# Designing a minibinder for the At5g66900 NB-ARC domain

Our target was the NB-ARC domain of the probable disease resistance protein At5g66900 from Arabidopsis thaliana.

Target sequence: PVFRDLCSVPKLDKVIVGLDWPLGELKKRLLDDSVVTLVVSAPPGCGKTTLVSRLCDDPDIKGKFKHIFFNVVSNTPNFRVIVQNLLQHNGYNALTFENDSQAEVGLRKLLEELKENGPILLVLDDVW

Starting binder: QPPEIRLILNGPPEPPKSGRTPVLVFVDGRWTLTEHGVEVDEEEYDEAVLSHAIETIKAAAARR

The two are predicted to dock like this:
């Protein structure tokens, strides 16, 4: 399977000052094996997506996580589509889910299978 | 054992109630870091992350 970053991050980095410190803090915590979840909370336009995208592109982060999934939650119409997209990007056959419960089971099975290959980083962007 | 699934929530989400959760917050033009809830590592870390991710996605979809 081939993993690709799927995000709405602007293709050209604008000069955004003040991100070096928060990037370093996020990286430190993500490399800390006792940290399971990281939260970034900021108003729109503060550089949240740029920050997380730079974190995911960091060589040490890429070296630590076997699979990095980036999903912009606000861009997808429903839970089933999000799960279908994750499956397709990991080289699995597209699945048709009859309801959200079936999609939930599918997502759990996918992630349980993939974590046997190494650590997984799941990024949910634009969560409101 | 270290948790095999890690979650980044980028937005003004509700933090999970279990595990150690660093929160990076932009307030008044400054980034600050706080931490919520410090709980002992449990065998259910991966399940807690999955449940929180699923709940977050479902909540976002329901707001439509």
């Amino acid at each position: 399977p081939v993993f690709r970053d799927l995000c709405s991050v602007p293709k050209l980095d604008k000069v955004i000052v003040g991100l070096d410190w928060p990037l370093g803090e996020l990286k430190k915590r993500l490399l800390d094996d006792s940290v399971v979840t990281l939260v970034v909370s900021a108003p729109p336009g503060c550089g949240k997506t740029t920050l997380v995208s730079r974190l995911c592109d960091d060589p040490d982060i890429k070296g630590k996580f076997k699979h990095i999934f980036f999903n912009v939650v606000s861009n997808t119409p429903n839970f089933r589509v999000i799960v279908q997209n994750l499956l397709q990007h990991n080289g699995y056959n597209a699945l048709t889910f009859e309801n959200d419960s079936q999609a939930e089971v599918g997502l759990r099975k996918l992630l349980e299978e993939l974590k046997e290959n190494g650590p997984i980083l799941l990024v949910l962007d634009d969560v409101w | 054992q270290p948790p095999e699934i890690r979650l980044i929530l980028n937005g003004p989400p509700e933090p999970p109630k279990s595990g150690r959760t660093p929160v990076l917050v932009f307030v008044d033009g400054r980034w600050t870091l706080t931490e919520h809830g410090v709980e002992v590592d449990e065998e259910e870390y991966d399940e807690a992350v999955l449940s929180h991710a699923i709940e977050t996605i479902k909540a976002a979809a329901a707001r439509r």

Every structure and outcome here was predicted by computer, and nothing was measured.

## The first strand

Let's begin with I8->L/F26->L/A53->V. In the binder's first strand, I8 lay against target L38, L121 and V123; F26, in the second, met target A42, P43 and C46; and A53, in the helix, grazed the surface. This mutant probably ranked worse, so the starting binder remained the parent sequence. The new leucines reached target V52 but gave up L38, L121 and P43, suggesting a poorer fit.

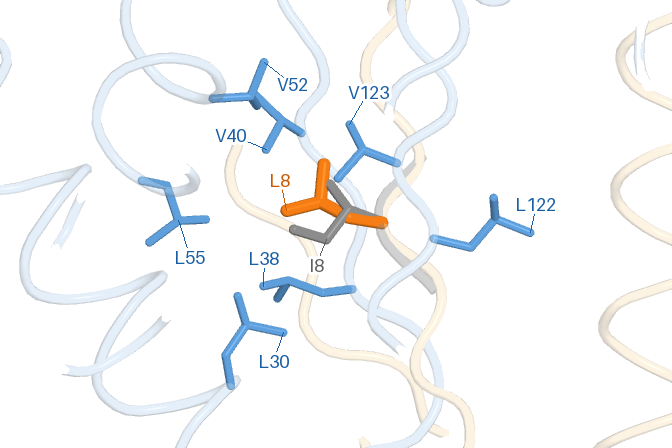
I8->L near target L38, V52 and V123, with the old side chain gray, the new one orange and target residues blue. The close-ups each come from a single predicted structure, whose polar contacts are dashed; some don't hold up in repeat predictions, and the text doesn't count them.

Next came R6->E/N10->E/T32->I. Binder R6 bonded to the target backbone at L30, D32 and V35 and paired with D33; N10 bonded to target K48 and D125; T32 skimmed target W21. Predicted affinity decreased. No reliable pose emerged, but the glutamates may have been repelled by those aspartates.

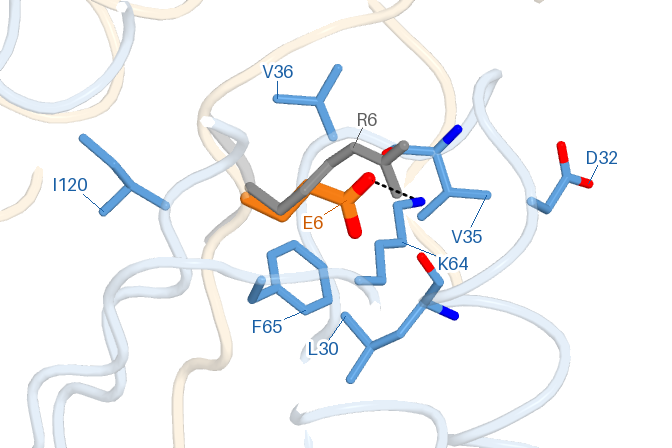
R6->E beside target L30, D32 and V35.

What about R6->D/L7->M/A61->Q? Besides that same arginine, it replaced L7, which touched target T37, L122 and L124, and A61, which touched target N78. Predicted binding was weaker, again without a trustworthy pose. An acid at binder position 6 was the common suspect, though never tested alone.

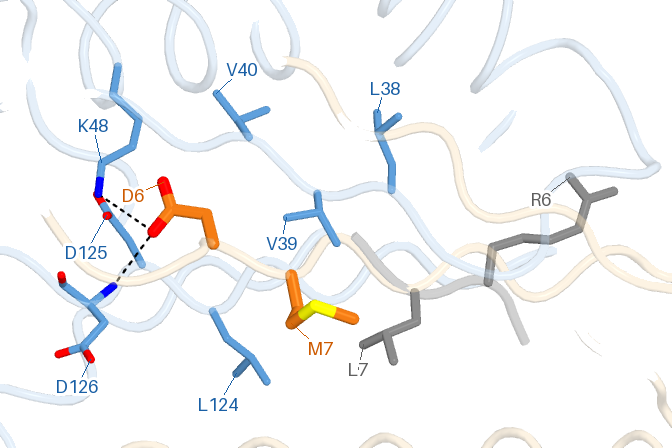
R6->D/L7->M near target L38, K48 and D125, with the old binder laid onto the new pose.

## The N-terminal loop and the sheet

In P3->A/E4->R/P22->V, the old loop residues P3 and E4 rested on target V36 and K115, and the second strand's P22 on target R29, V35 and L38. Predicted affinity increased greatly, and this became the parent sequence. A3 and V22 gained backbone hydrogen bonds to target D33 and T37, respectively, while R4 formed a salt bridge with target E116. Proline has no backbone NH to donate, so removing it plausibly improved the pairing, although the changes came as a package.

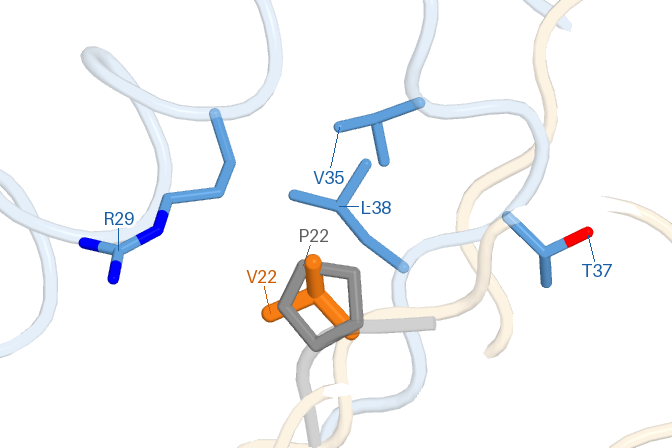
P22->V among target R29, V35, T37 and L38.

Then came L9->I/V25->D/S51->D/T56->S. Binder L9 contacted target T37, V39 and L124, V25 met target S41, S51 hydrogen-bonded to target R108, and T56 brushed target L124. Predicted affinity was about unchanged, and the parent sequence stayed. D51 made a salt bridge with target R108, but I9 traded its packing for target V127 and D25 hardly reached target S41. Perhaps gains and losses cancelled.

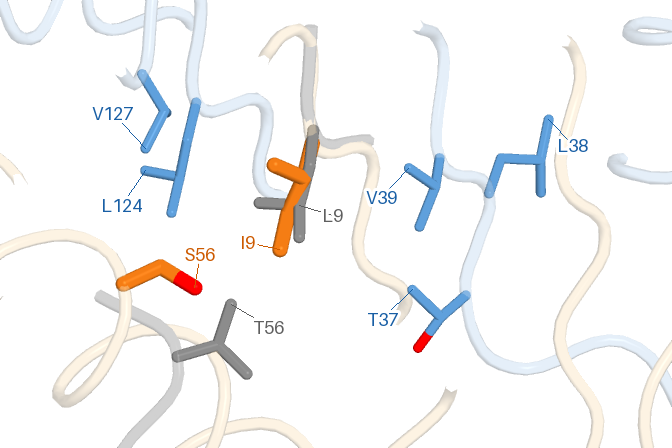
L9->I/T56->S near target T37, V39, L124 and V127.

Consider A3->N/R4->Q/S51->E/E55->H. The old residues, in order, bonded to target D33, paired with E116, bonded to R108 and sat near the like-charged E104. The mutant ranked about the same and was set aside. Q4 lay against target K115 and P119, while the other new residues made little contact. Relief of charge repulsion may have offset the lost bonds.

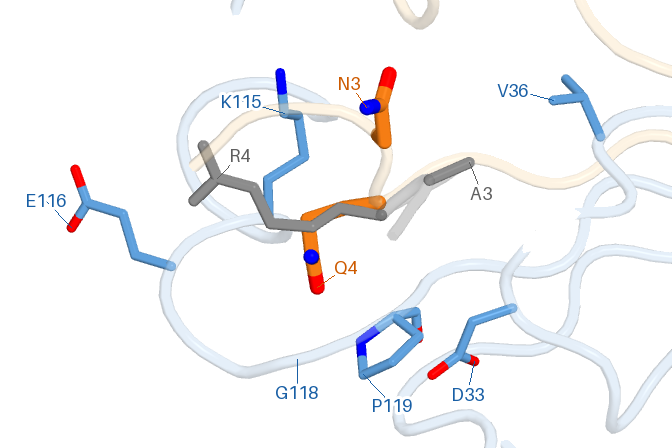
A3->N/R4->Q beside target D33, K115, E116 and P119.

## Side chains along the strands

With L7->T/G11->Y/L24->M/A60->E, we return to the strands. Binder L7 and G11 paired with the target backbone at V36, L38 and V40; L24 touched target P22 and L26, and A60 target V127. These changes were predicted to diminish binding. The binder moved, putting T7 by target D126 and Y11 by target L111 and K115. Possibly a tyrosine could not fit where glycine had been.

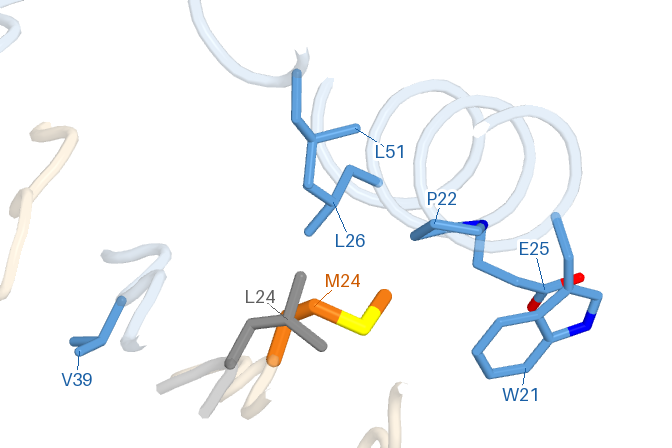
L24->M near target W21, P22 and L26.

R6->W/L33->Q/I57->Y replaced the arginine that bonded to the target backbone around D32, a third-strand leucine on target E25 and R29, and a helix isoleucine on target F79, I82 and L124. Predicted binding was far weaker. W6 packed broadly but lost arginine's side-chain hydrogen bonds and salt bridge, Q33 bonded to target E25, and Y57 exchanged target L124 for V73. Bulk apparently could not replace polar anchoring, though any of the changes might have contributed.

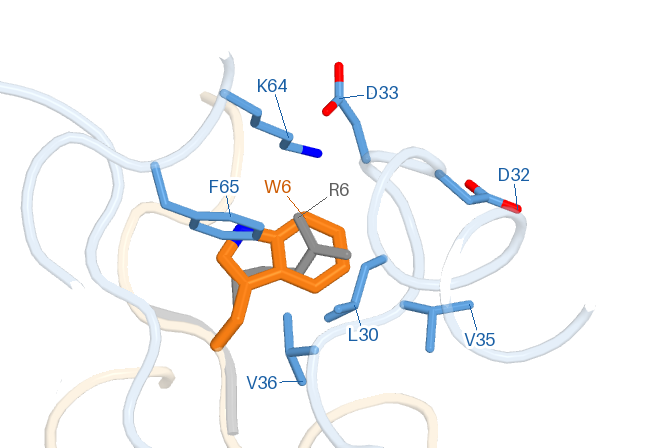
R6->W among target L30, D32, D33 and F65.

Now take Q1->P/L9->I/H52->N. Binder Q1 skimmed target D33 and S34, L9 lay on target T37, V39 and L124, and H52 hydrogen-bonded to target T37. The combination was expected to enhance affinity and was carried forward. I9 kept target T37 and V39 while swapping L124 for V127; the other positions kept their contacts. Isoleucine's preference for strands may have helped, but it had also appeared in a neutral mutant, so the cause remained unclear.

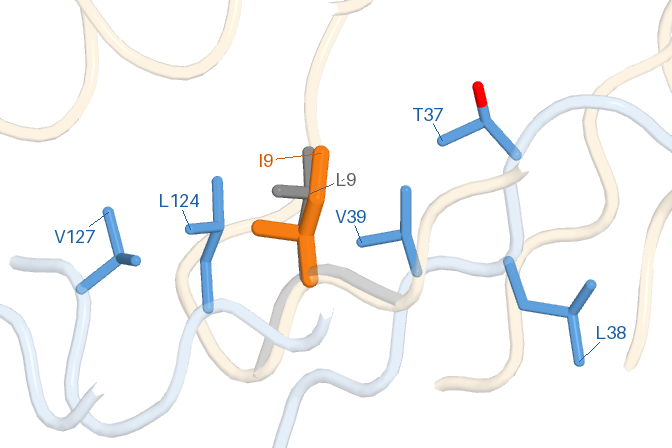
L9->I beside target T37, V39, L124 and V127.

In L7->V/K17->P/V25->D, the old L7 touched target L122, the loop residue K17 had no stable partner, and V25 touched target S41. This mutant ranked worse. V7 preserved its contacts, P17 reached target T37, and D25 hydrogen-bonded to target S41, while binder G11 lost its bond to that serine. These small differences offered no clear explanation.

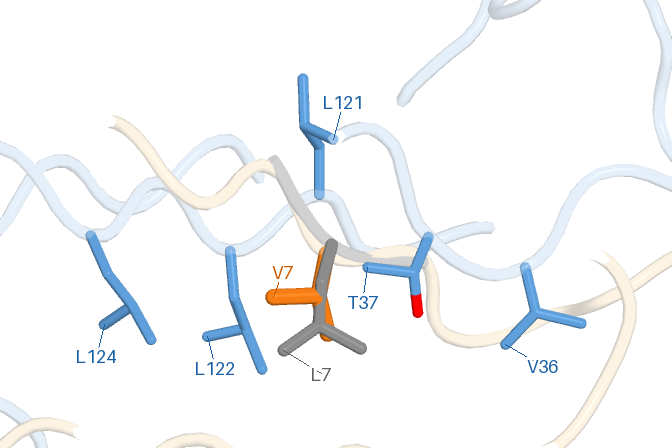
L7->V near target V36, L122 and L124.

What would you expect from R4->I/N10->W/V23->M? Binder R4 bonded to the backbone of target K115, N10 to target K48 and D125, and V23 rested on target V39. Predicted affinity decreased. The first strand effectively turned around, with I4 near target W128 and W10 near target K115. Tryptophan may have been too large for asparagine's polar niche.

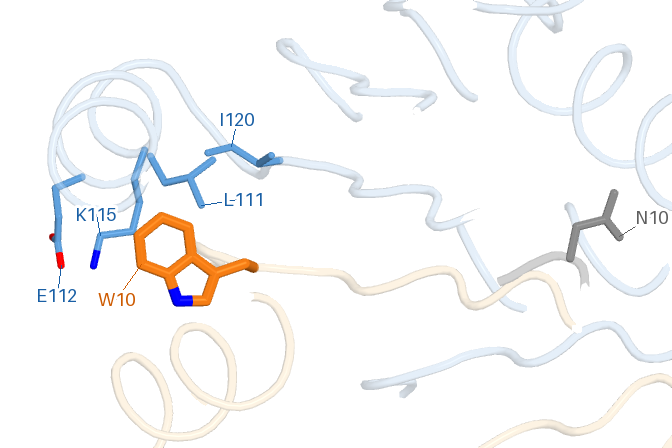
N10->W near target L111, E112, K115 and I120, with the old binder laid onto the new pose.

## The connecting loop and the helix

Next was L7->V/G19->P/V25->D/S51->D. Binder L7 and V25 lay against target L122 and S41, while G19 and S51 only brushed target V36 and R108. Together the changes were predicted to boost binding, giving a new parent sequence. V7 added target L124, P19 settled on target V36, D25 bonded to target S41, and D51 formed a salt bridge with target R108. Proline may have steadied the loop, since the other changes had appeared before without a gain, but those mutants differed in other ways too.

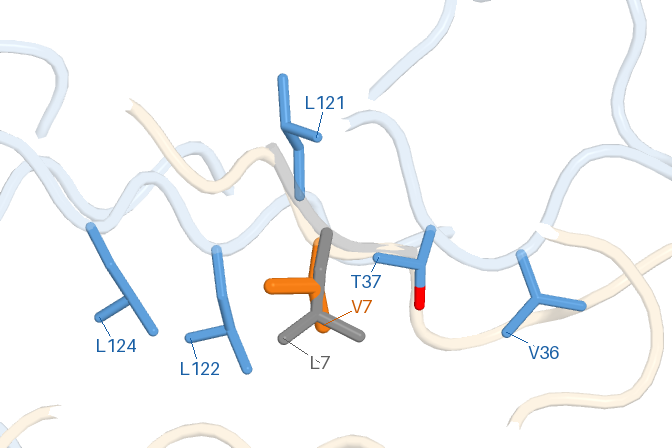
L7->V beside target T37, L122 and L124.

V23->T/D51->R/I57->V altered the valine on target V39, the aspartate paired with target R108, and the isoleucine among target F79, I82, L107 and L124. Predicted affinity decreased sharply. The pose shifted, R51 found no lasting partner, and V57 lost target L124. Placing a positive charge opposite target R108 was a plausible cause, perhaps compounded by thinner packing.

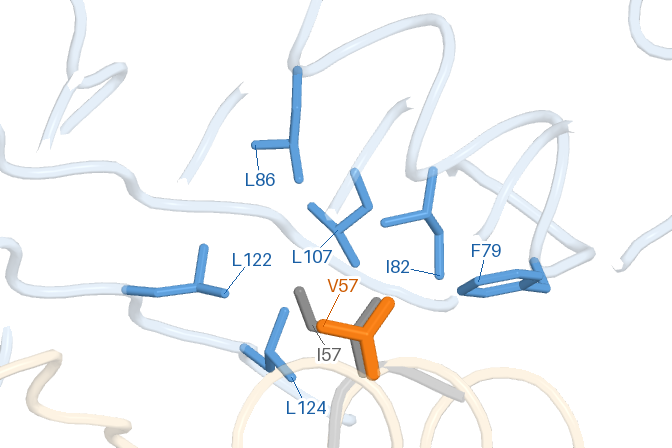
I57->V among target F79, I82, L107 and L124.

Before I9->V/P19->L/L33->Y, binder I9 touched target T37, V39 and V127, P19 touched target V36, and L33 target E25 and R29. The mutant ranked far worse. In a rearranged complex, V9 sat by target V36 and F65, L19 stayed on target V36, and Y33 bonded to target R29. A smaller strand residue and a looser loop might have undermined the original alignment.

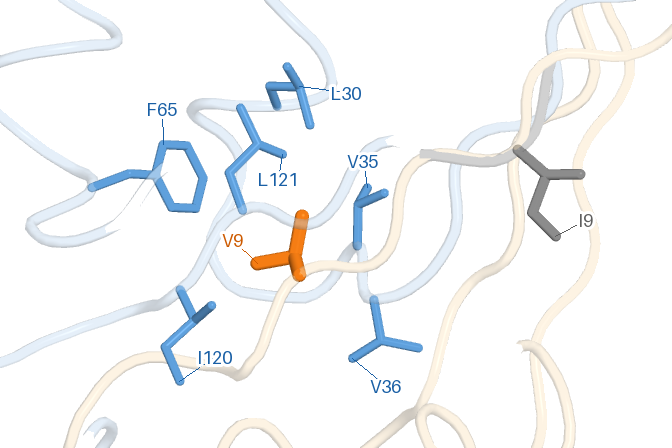
I9->V near target V36 and F65, with the old binder laid onto the new pose.

## Across the binder's sheet

Turn to W31->I/I57->V/R63->F. Binder W31 spanned target W21, P22, V40, A42 and L51; I57 occupied the patch around target F79; and R63 bonded to the backbone of target W128. These changes were expected to reduce affinity. I31 reached target R4 and L6 but lost V40, A42 and L51, and F63 lost the hydrogen bond. V57 kept its partners, which made the other changes likelier causes.

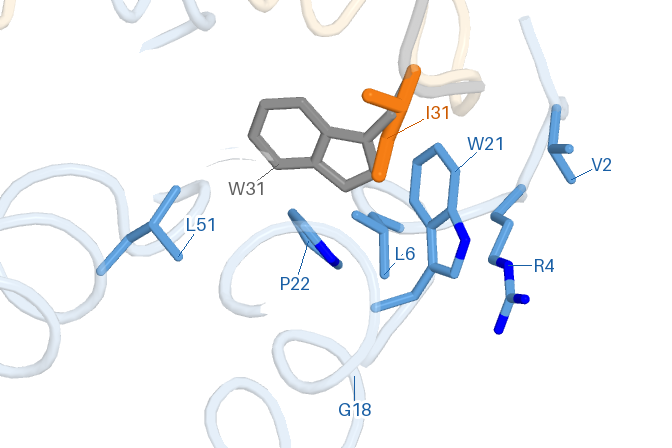
W31->I near target L6, W21, P22 and L51.

In P19->M/R20->S/V22->L, the old P19 rested on target V36, R20 paired with target D32 and bonded to S34, and V22 touched target R29, V35 and L38. Predicted binding was much weaker. Local backbone pairing survived, but S20 lost both those polar contacts and L22 lost target L38. Strand pairing alone seemed insufficient here.

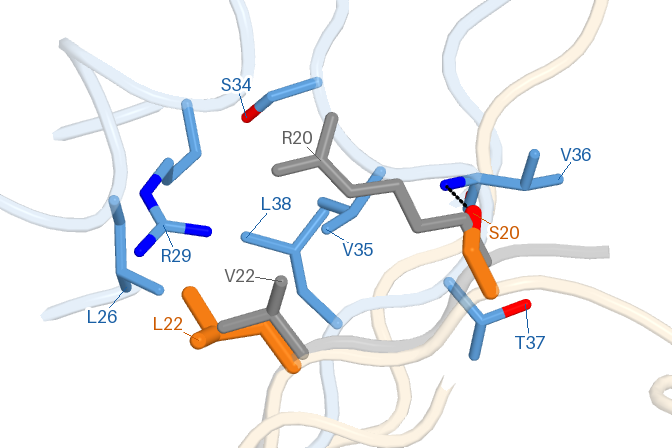
R20->S/V22->L beside target R29, S34, V35 and L38.

And I8->M/N10->D/P12->F/T21->N? Binder I8 nestled among target L30, L38, V52, L121 and V123; N10 bonded to target D125; P12 met target V127 and W128; and T21 met target T37. This set was predicted to diminish binding greatly. The first strand relocated, with M8 on target T37, D10 paired with target K115 and F12 by target D33. Repulsion from target D125 and loss of the isoleucine's fit could both have contributed.

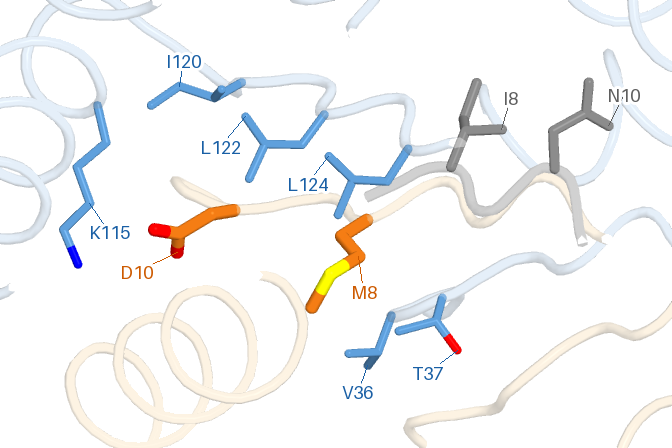
I8->M/N10->D near target T37, K115 and I120, with the old binder laid onto the new pose.

## The whole interface

The best design combined P3->A/E4->R/P22->V, Q1->P/L9->I/H52->N and L7->V/G19->P/V25->D/S51->D. It ranked far better than the start, and its interface was confidently predicted.

Final binder: PPARIRVIINGPPEPPKSPRTVVLDFVDGRWTLTEHGVEVDEEEYDEAVLDNAIETIKAAAARR

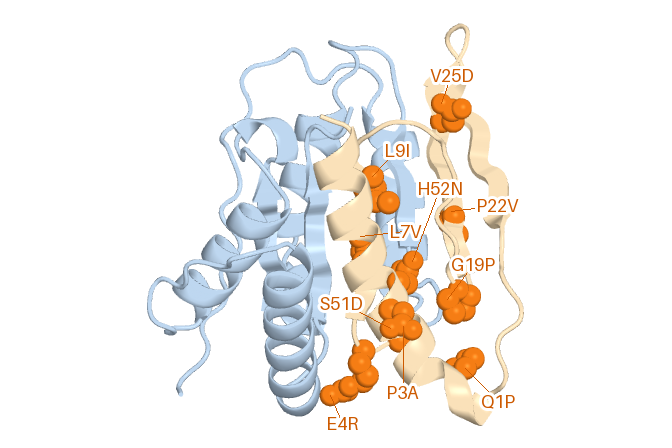
The final complex, with the target pale blue, the binder pale orange and side chains that differ from the start as orange spheres.

So what did this target want? Because changes always came in groups, the lessons for single positions are inferences. The predictions favored a first strand hydrogen-bonded between the target's V36 to V40 and I120 to L124 segments, with a second strand pairing along target T37 to S41. Branched hydrophobic residues suited binder positions 7, 8, 9 and 22. Proline fitted the loop at binder position 19, whereas 3 and 22 seemed better with a free backbone NH.

Around that core, the predictions favored binder R6 and R20 at the target's acidic D32 loop, a small neutral N10 beside target D125, and an acid over a base at position 51, facing target R108. Binder W31 and I57 covered the hydrophobic patches around target W21 and F79.

They disfavored mutants carrying acids or tryptophan at binder positions 6 or 10, tyrosine in place of G11, or smaller side chains at 9, 20, 31 or 57.